Nanobody substitutions against a RelE/ParE family toxin

The target is a bacterial toxin of the RelE/ParE family, part of a type II toxin-antitoxin system. Its binding site combines a patch of strands bearing hydrophobic and basic side chains, a neighbouring loop and the C-terminal tail of the chain shown.

Target sequence: MTAKPYRIEWRPMAREDLRAILRYIGKDNPAGAKSFGKELREKTKTLARHPELGRHGRPGLPEWLRELIVHPNYIVFYRVLAQARTVEILRVKHAAQKTP

Starting nanobody (VHH), 120 residues: EVQLLESGGGEVQPGGSLRLSCAASGFTISSYDVSWYRQAPGKQREWVSVILSIGITFYAESVKGRFTISRDNAKNTLYLQMSSLRAEDTAVYYCAKPKGDNPRSRPLYWGQGTLVTVKP

Co-folded model of the target and the binder:
């Protein structure tokens, strides 16, 4: 039997993050907001079969916190609940430029 | 030079509240991912909470819904508002900052810690 994919669960804050982003984009670019929403769903769907795809382990952050770049300027923060076979989407945020 | 000075610890009854402060100097607190850790007697130091430079927050499951991390950029100070305190929250609390600009390979700066005791 093929291994069952992980369930993708969006936590309330992540849902609110997404709504705010779509509202922001959609003020001046409704088609762009729709396109972003579609792209985000497709990229996060890959986590169902590839839950370990996002990077993790930055100092000062917990080991379980993972980050997936899903658009040039956006990051999905998530965690993997292996026993529940669930990927929890925690936050979606515009990436701040934070390089030396 | 980087310094972190925790304060606000003390004794509190179960169900009580405390606010911890971490006065930072030598760096701009809003430019880094800054965090709280705690260490109970005889246990390893454990992560409690973080506020990222971009302003989003994360919490250990054991404190989620009870603790709130925040910062005051004008005072260059990190806070941890603790409520619904339990005996298991008794620990020395530390604030922490990454030492450099490479988050993978840099150790953390630590403060001296502030003791929180939740009485039985």

Numbering is sequential along each chain and follows no antibody scheme. All structures and binding outcomes here are computed by a model, and none is measured.

In the starting design, the binder's CDR2 lies against the strands and the loop, with Phe58 among target Leu65, Phe77, Leu90 and Arg91. Framework Trp47 hydrogen-bonds to the backbone of target Gly60, and Leu108 in CDR3 rests on target Pro59. Each candidate makes substitutions in the baseline, which is the best binder design so far. They come in pairs, so the share of either substitution in an outcome can only be inferred.

The first candidate, S31D/R106K, is predicted to strengthen binding. Position 31 in CDR1 has no lasting contact as either serine or aspartate, and position 106 in CDR3 only grazes target Pro59 before and after. The contacts do not explain the gain. This candidate becomes the baseline.

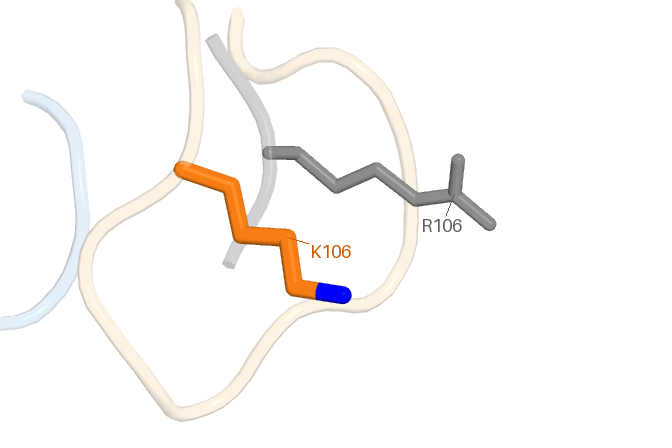
R106K, with the old side chain in gray and the new one in orange; target residues are blue in close-ups, but none is near enough to appear here. These views use one predicted model apiece and draw its polar contacts as dashes; some don't hold up in repeat predictions, and the text doesn't count them.

With S30R/I56V, predicted binding is stronger, and both substitutions are kept. Arginine reaches from CDR1 to the fringe of target Lys98 and Thr99, where serine had no steady partner. In CDR2, valine is one carbon smaller than isoleucine and gives up packing with target Phe77 and Arg91 while staying against Lys93. The lost packing appears dispensable, at least alongside binder Arg30.

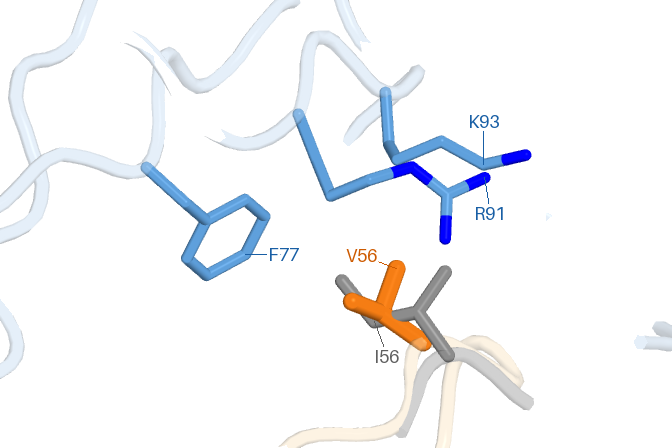
I56V beside target Phe77, Arg91 and Lys93.

I54L/F58I is predicted to be severely damaging and is dropped. In the baseline, binder Ile54 and Phe58 both lean on target Phe77, and Phe58 also meets target Leu65, Leu90 and Arg91. After the change, the model cannot place the nanobody reliably. Both new residues are hydrophobic, which suggests that shape matters here: isoleucine, for instance, lacks the broad, flat face of an aromatic ring.

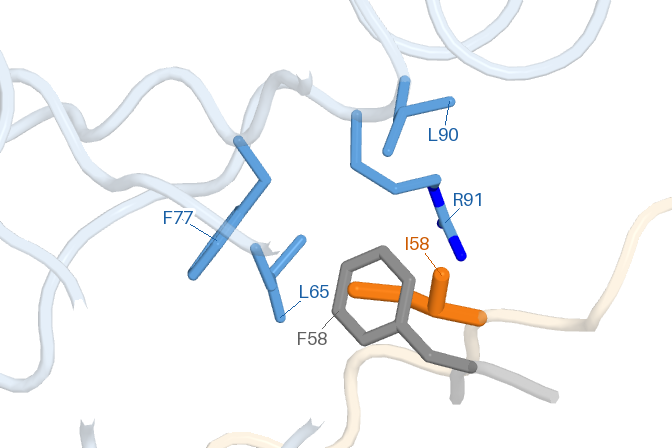
F58I with target Leu65, Phe77, Leu90 and Arg91.

For R30F/F58W, the predicted effect is strongly negative, and the baseline stands. The pair replaces the arginine near the target's tail with a hydrophobic ring and enlarges the ring that sits against target Leu65 and the strands. No dependable complex emerges, so there are no new contacts to show which change is responsible.

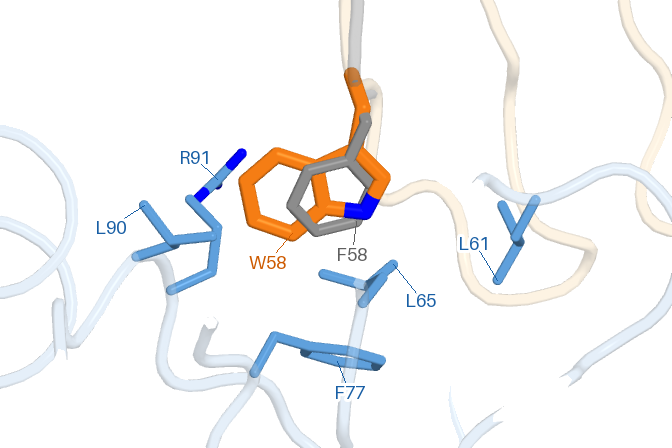
F58W among target Leu61, Leu65, Phe77, Leu90 and Arg91.

The D33N/R104K candidate is more likely to bind, by the model, and becomes the baseline. Binder Asp33 formed a salt bridge with target Arg58, whereas the neutral asparagine only brushes target Arg58 and Leu61. Position 104 loses a faint contact with target Pro59. These losses do not account for the gain, although an exposed salt bridge can be worth little once the cost of removing water from its charges is paid.

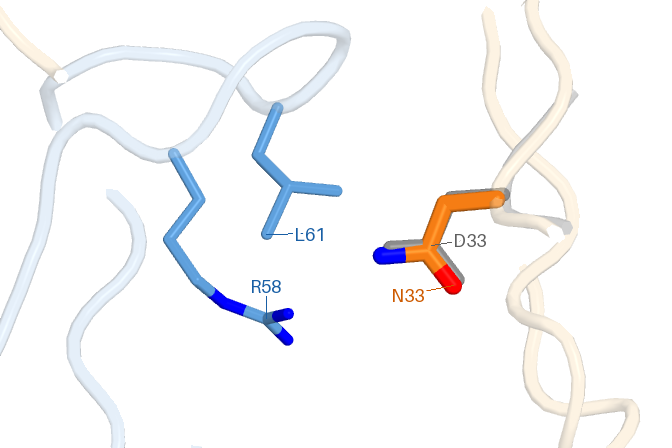
D33N next to target Arg58 and Leu61.

D101T/K106R is predicted to weaken binding and is not kept. In the current baseline, binder Lys106 lies against target Glu63 and forms a salt bridge with it. Arginine has the same charge but only skims target Gly57, Pro59 and Glu63, while position 101 has no steady contact either way. The lost pairing is a plausible cause, even though binder Glu61 gains a salt bridge with target Arg79 and binder Pro103 settles against target Arg58.

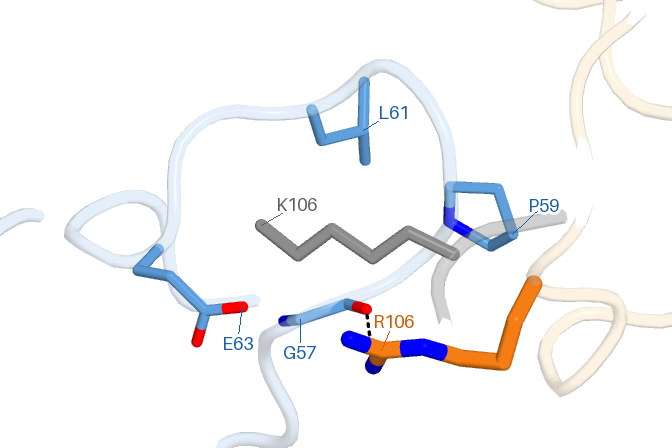
K106R with target Gly57, Pro59, Leu61 and Glu63.

With R30S/D101K, predicted binding is weaker, so the baseline is unchanged. Binder Arg30 by now lies along target Lys98, a contact that serine does not keep. Framework Arg71 also loses its hydrogen bond to the backbone of target Thr99 and its packing with Pro100. Since binder Lys101 finds no partner, a looser hold on the tail is the likelier explanation.

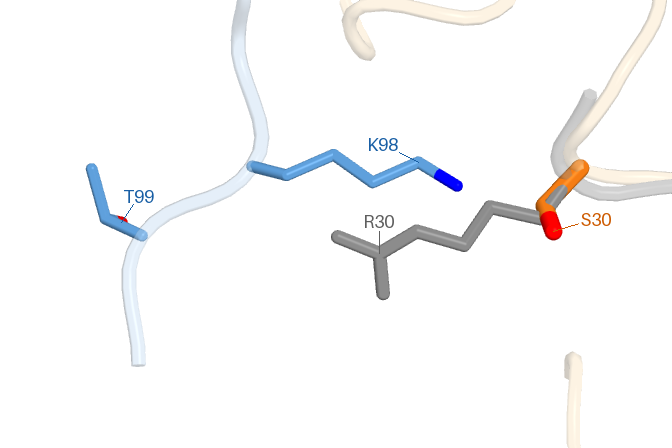
R30S near target Lys98 and Thr99.

V56Y/Y59L makes the nanobody far less likely to bind, by the model, and is discarded. Binder Val56 sat against target Lys93 and binder Tyr59 lightly touched target Trp64, but the candidate has no trustworthy bound arrangement. A tyrosine may be too bulky at position 56, or leucine at 59 may support CDR2 less well.

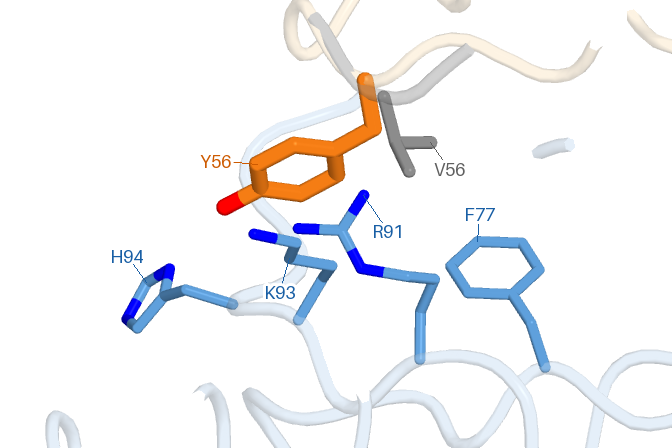
V56Y with target Phe77, Arg91, Lys93 and His94.

For D31Q/I54D, predicted binding is much weaker, and neither change is kept. Binder Ile54 nestled against target Phe77, Lys93 and Gln97, with its backbone hydrogen-bonded to Thr99. Aspartate has only marginal contact with target Lys93 and His94, and binder Arg71 lets go of the tail. New contacts from binder Gln31 to target Thr99 and from binder Glu61 to target Arg79 do not compensate. Despite the basic residues nearby, this spot seems to need nonpolar bulk more than a negative charge.

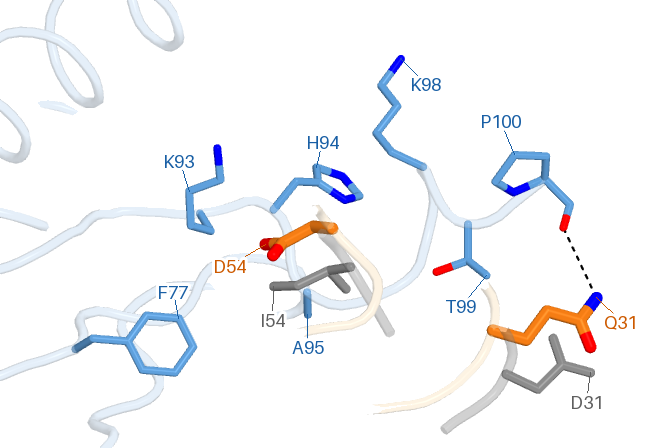
D31Q/I54D with target Phe77, Lys93, His94 and tail residues including Thr99.

L52T/F58W has a negative predicted effect and is set aside. Binder Leu52 packed between target Leu61 and Phe77, whereas the smaller, polar threonine hardly reaches Leu61. Tryptophan keeps the phenylalanine's partners and adds target Trp64. Elsewhere, binder Asn33 gains packing with target Leu61, and binder Arg71 loses it with target Pro100. The larger ring can thus fit in this setting, but its added contact does not make the pair favorable.

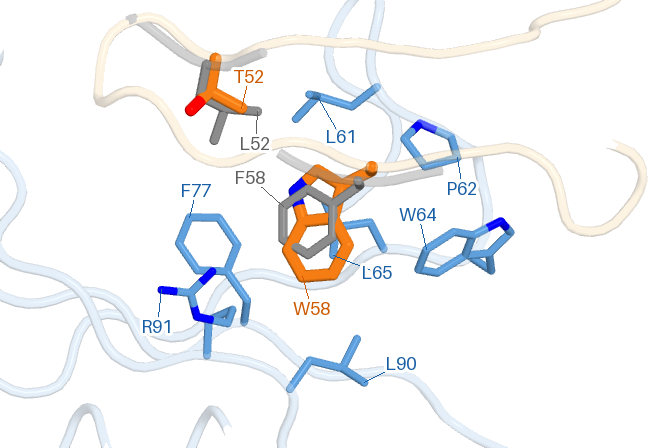
L52T/F58W with target residues including Leu61, Trp64, Leu65 and Phe77.

D101K/P107G is predicted to be advantageous and is carried forward. Position 101 still has no stable contact, and glycine at 107 grazes target Pro59 as proline did. The binder even loses packing from Leu52 to target Leu61 and from Arg71 to target Pro100, as well as the Lys106 salt bridge to target Glu63. The contacts offer no reason for the gain; glycine may let CDR3 adopt a more suitable backbone shape.

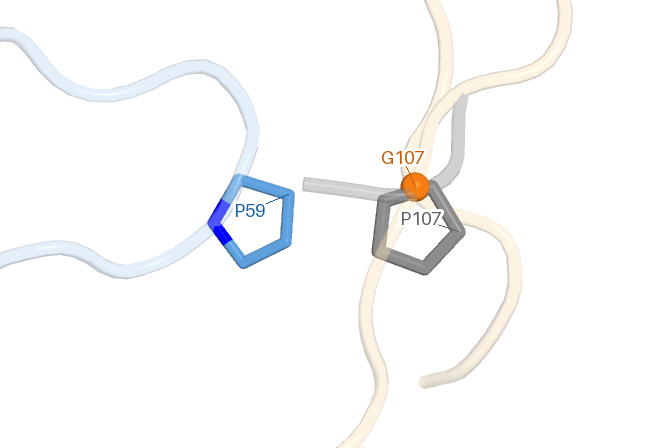
P107G beside target Pro59.

R30S/Y32W is predicted to be tolerated, with about the same binding, so the baseline stays. Serine gives up the hydrogen bond that binder Arg30 now makes to the backbone of target Thr99, and neither aromatic residue at 32 engages the target steadily. That hydrogen bond seems inessential here, unless the tryptophan compensates indirectly.

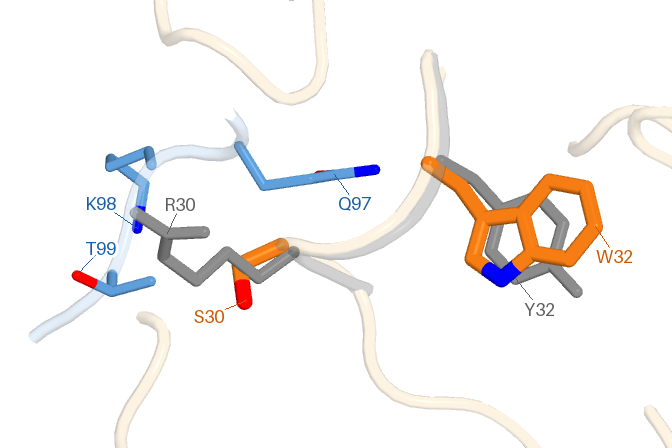
R30S/Y32W with target Gln97, Lys98 and Thr99.

R30Y/F58S is predicted to weaken binding greatly and is dropped. The model finds no convincing placement for this candidate. Binder Arg30 has just proved replaceable in one setting, so suspicion falls mainly on position 58, where a small, polar serine could hardly cover target Leu65, Phe77, Leu90 and Arg91 as the ring did.

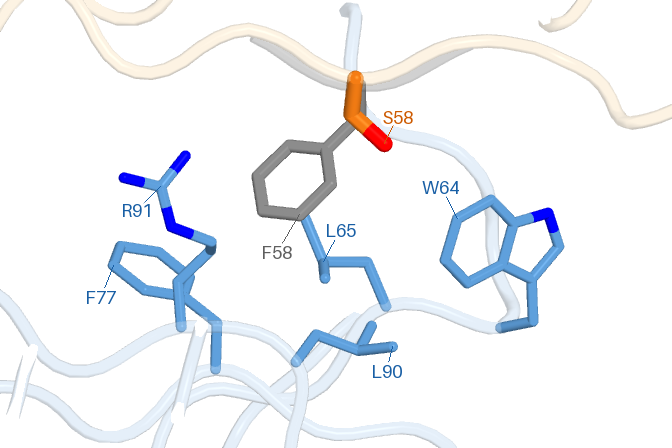
F58S laid onto the baseline's pose, with target Trp64, Leu65, Phe77, Leu90 and Arg91.

The I54L/G107A candidate is less likely to bind, by the model, and is not adopted. Leucine rests on target Ala96, giving up isoleucine's packing with target Phe77 and Lys93 and its backbone hydrogen bond to Thr99. Alanine at 107 stays in light contact with target Pro59, while binder Leu52 and Pro103 gain packing on the target's loop. Isoleucine's branching close to the backbone may suit position 54, although a stiffer CDR3 could also contribute.

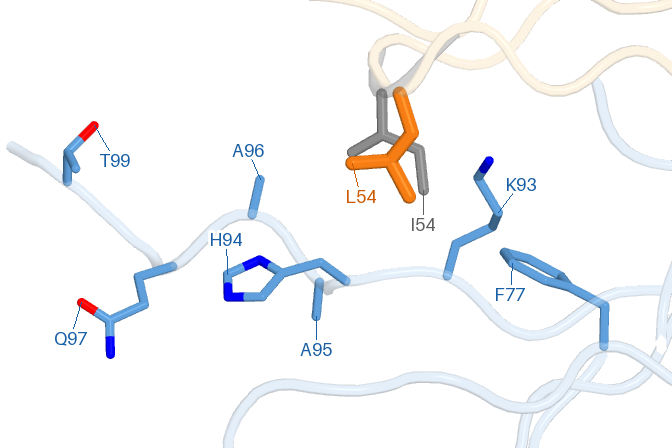
I54L with target residues including Phe77, Lys93, Ala96 and Thr99.

For S35N/P98W, the predicted effect is sharply negative, and the baseline holds. Position 35 remains at the edge of target Gly60. Tryptophan in CDR3 presses on target Pro59 and Gly60, where proline only brushed Pro59. Other packing appears too, but binder Trp47 loses its hydrogen bond to target Gly60, binder Val50 leaves target Leu61, and binder Phe58 leaves target Arg91. The added bulk probably shifts the loop out of its seat.

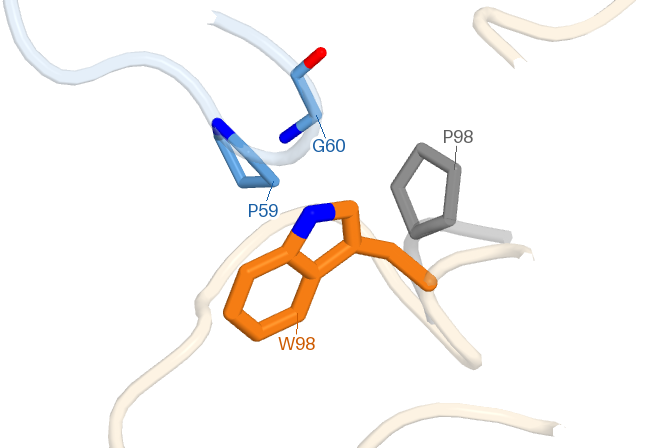
P98W against target Pro59 and Gly60.

I54A/L108Y is predicted to be highly damaging and is discarded. Alanine retains backbone hydrogen bonding to target Thr99 but loses the packing with Phe77 and Lys93. Tyrosine at 108 lies on target Gly60, whereas leucine lay on Pro59. Binder Asn33 picks up contacts with the loop, yet the bond from binder Trp47 to target Gly60 and the packing of binder Val50 on target Leu61 disappear. Both sides of the interface appear disturbed.

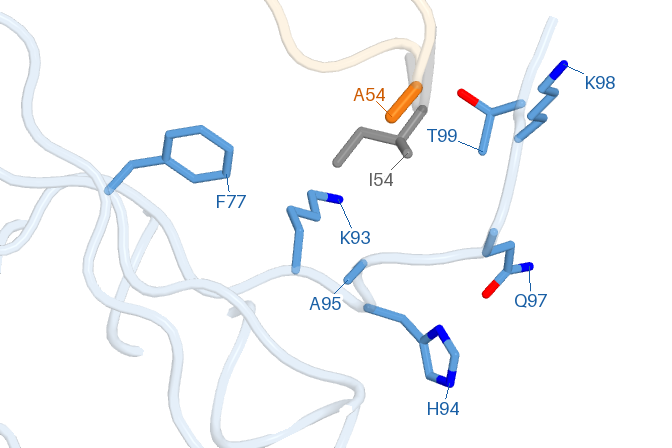
I54A with target residues including Phe77, Lys93, Gln97 and Thr99.

With V56A/L108I, predicted binding is far weaker, and the baseline is retained. Alanine only skims target Arg91 and Lys93, and isoleucine trades leucine's packing on target Pro59 for glancing contact with Pro59 and Gly60. A salt bridge from binder Glu61 to target Arg79 does not rescue the pair. These modest-looking changes seem to remove close nonpolar fit in separate places.

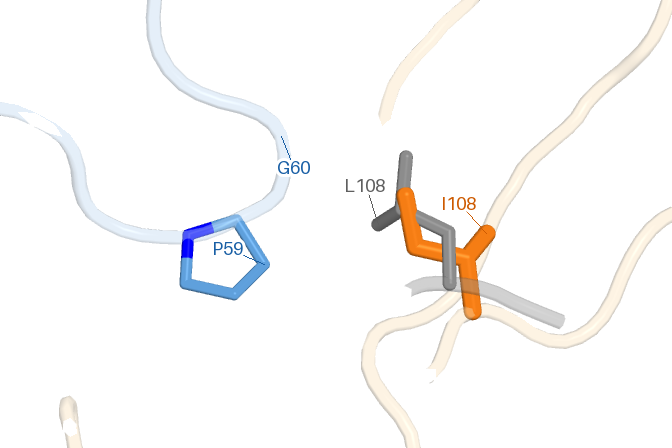
L108I near target Pro59 and Gly60.

R30Q/S35L is predicted to weaken binding severely and is not kept. Glutamine loses arginine's hydrogen bond to target Thr99 and merely brushes the tail. Leucine at 35 pushes against target Gly60, which serine scarcely touched. Binder Leu52 regains target Leu61, but binder Trp47 loses its bond to target Gly60 and binder Leu108 comes off target Pro59. Crowding of the loop is again a reasonable reading.

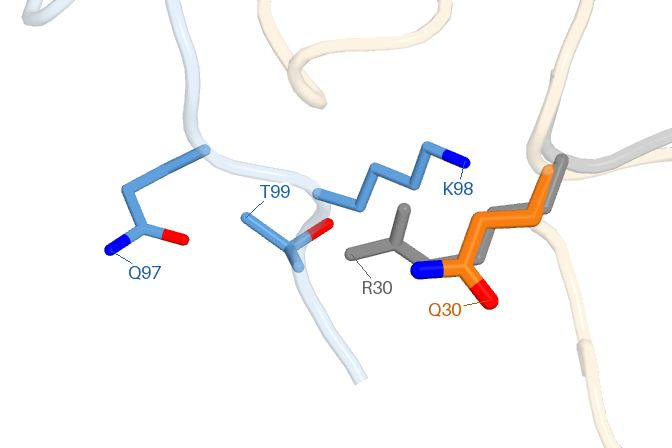
R30Q with target Gln97, Lys98 and Thr99.

The best design overall is the baseline established by D101K/P107G. It carries S30R/S31D/D33N/I56V/D101K/R104K/R106K/P107G, its predicted binding is much stronger than that of the starting design, and the model is confident of its interface.

Final sequence: EVQLLESGGGEVQPGGSLRLSCAASGFTIRDYNVSWYRQAPGKQREWVSVILSIGVTFYAESVKGRFTISRDNAKNTLYLQMSSLRAEDTAVYYCAKPKGKNPKSKGLYWGQGTLVTVKP

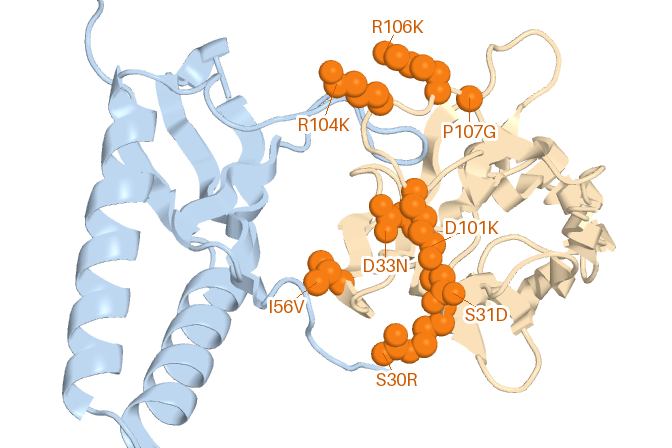
The whole final complex, with the target in pale blue, the binder in pale orange and side chains that differ from the start as orange spheres.

Against this target, the predictions favor a closely fitted hydrophobic CDR2. That means phenylalanine at binder position 58 against target Leu65, Phe77, Leu90 and Arg91, isoleucine at 54 against target Phe77 and Lys93, leucine at 52 against target Phe77, and a compact valine at 56 against target Lys93. Along the target's loop, they favor binder Trp47 bonded to the backbone of target Gly60, with binder Tyr37, Val50 and Leu108 resting on target Gly60, Leu61 and Pro59, respectively. Binder Arg30 and Arg71 hydrogen-bond to the backbone of the target's tail, though Arg30 appears replaceable in some settings. The favorable pairs mostly alter CDR1 and CDR3 positions at the margins of the interface.

The predictions disfavor pairs that shrink, reshape or add polarity to binder positions 52, 54 and 58, put alanine or tyrosine at 56, or replace Leu108. They also disfavor added bulk at binder positions 35 and 98, beside target Pro59 and Gly60. In the model, extra contacts and salt bridges elsewhere do not make up for disturbing this fit.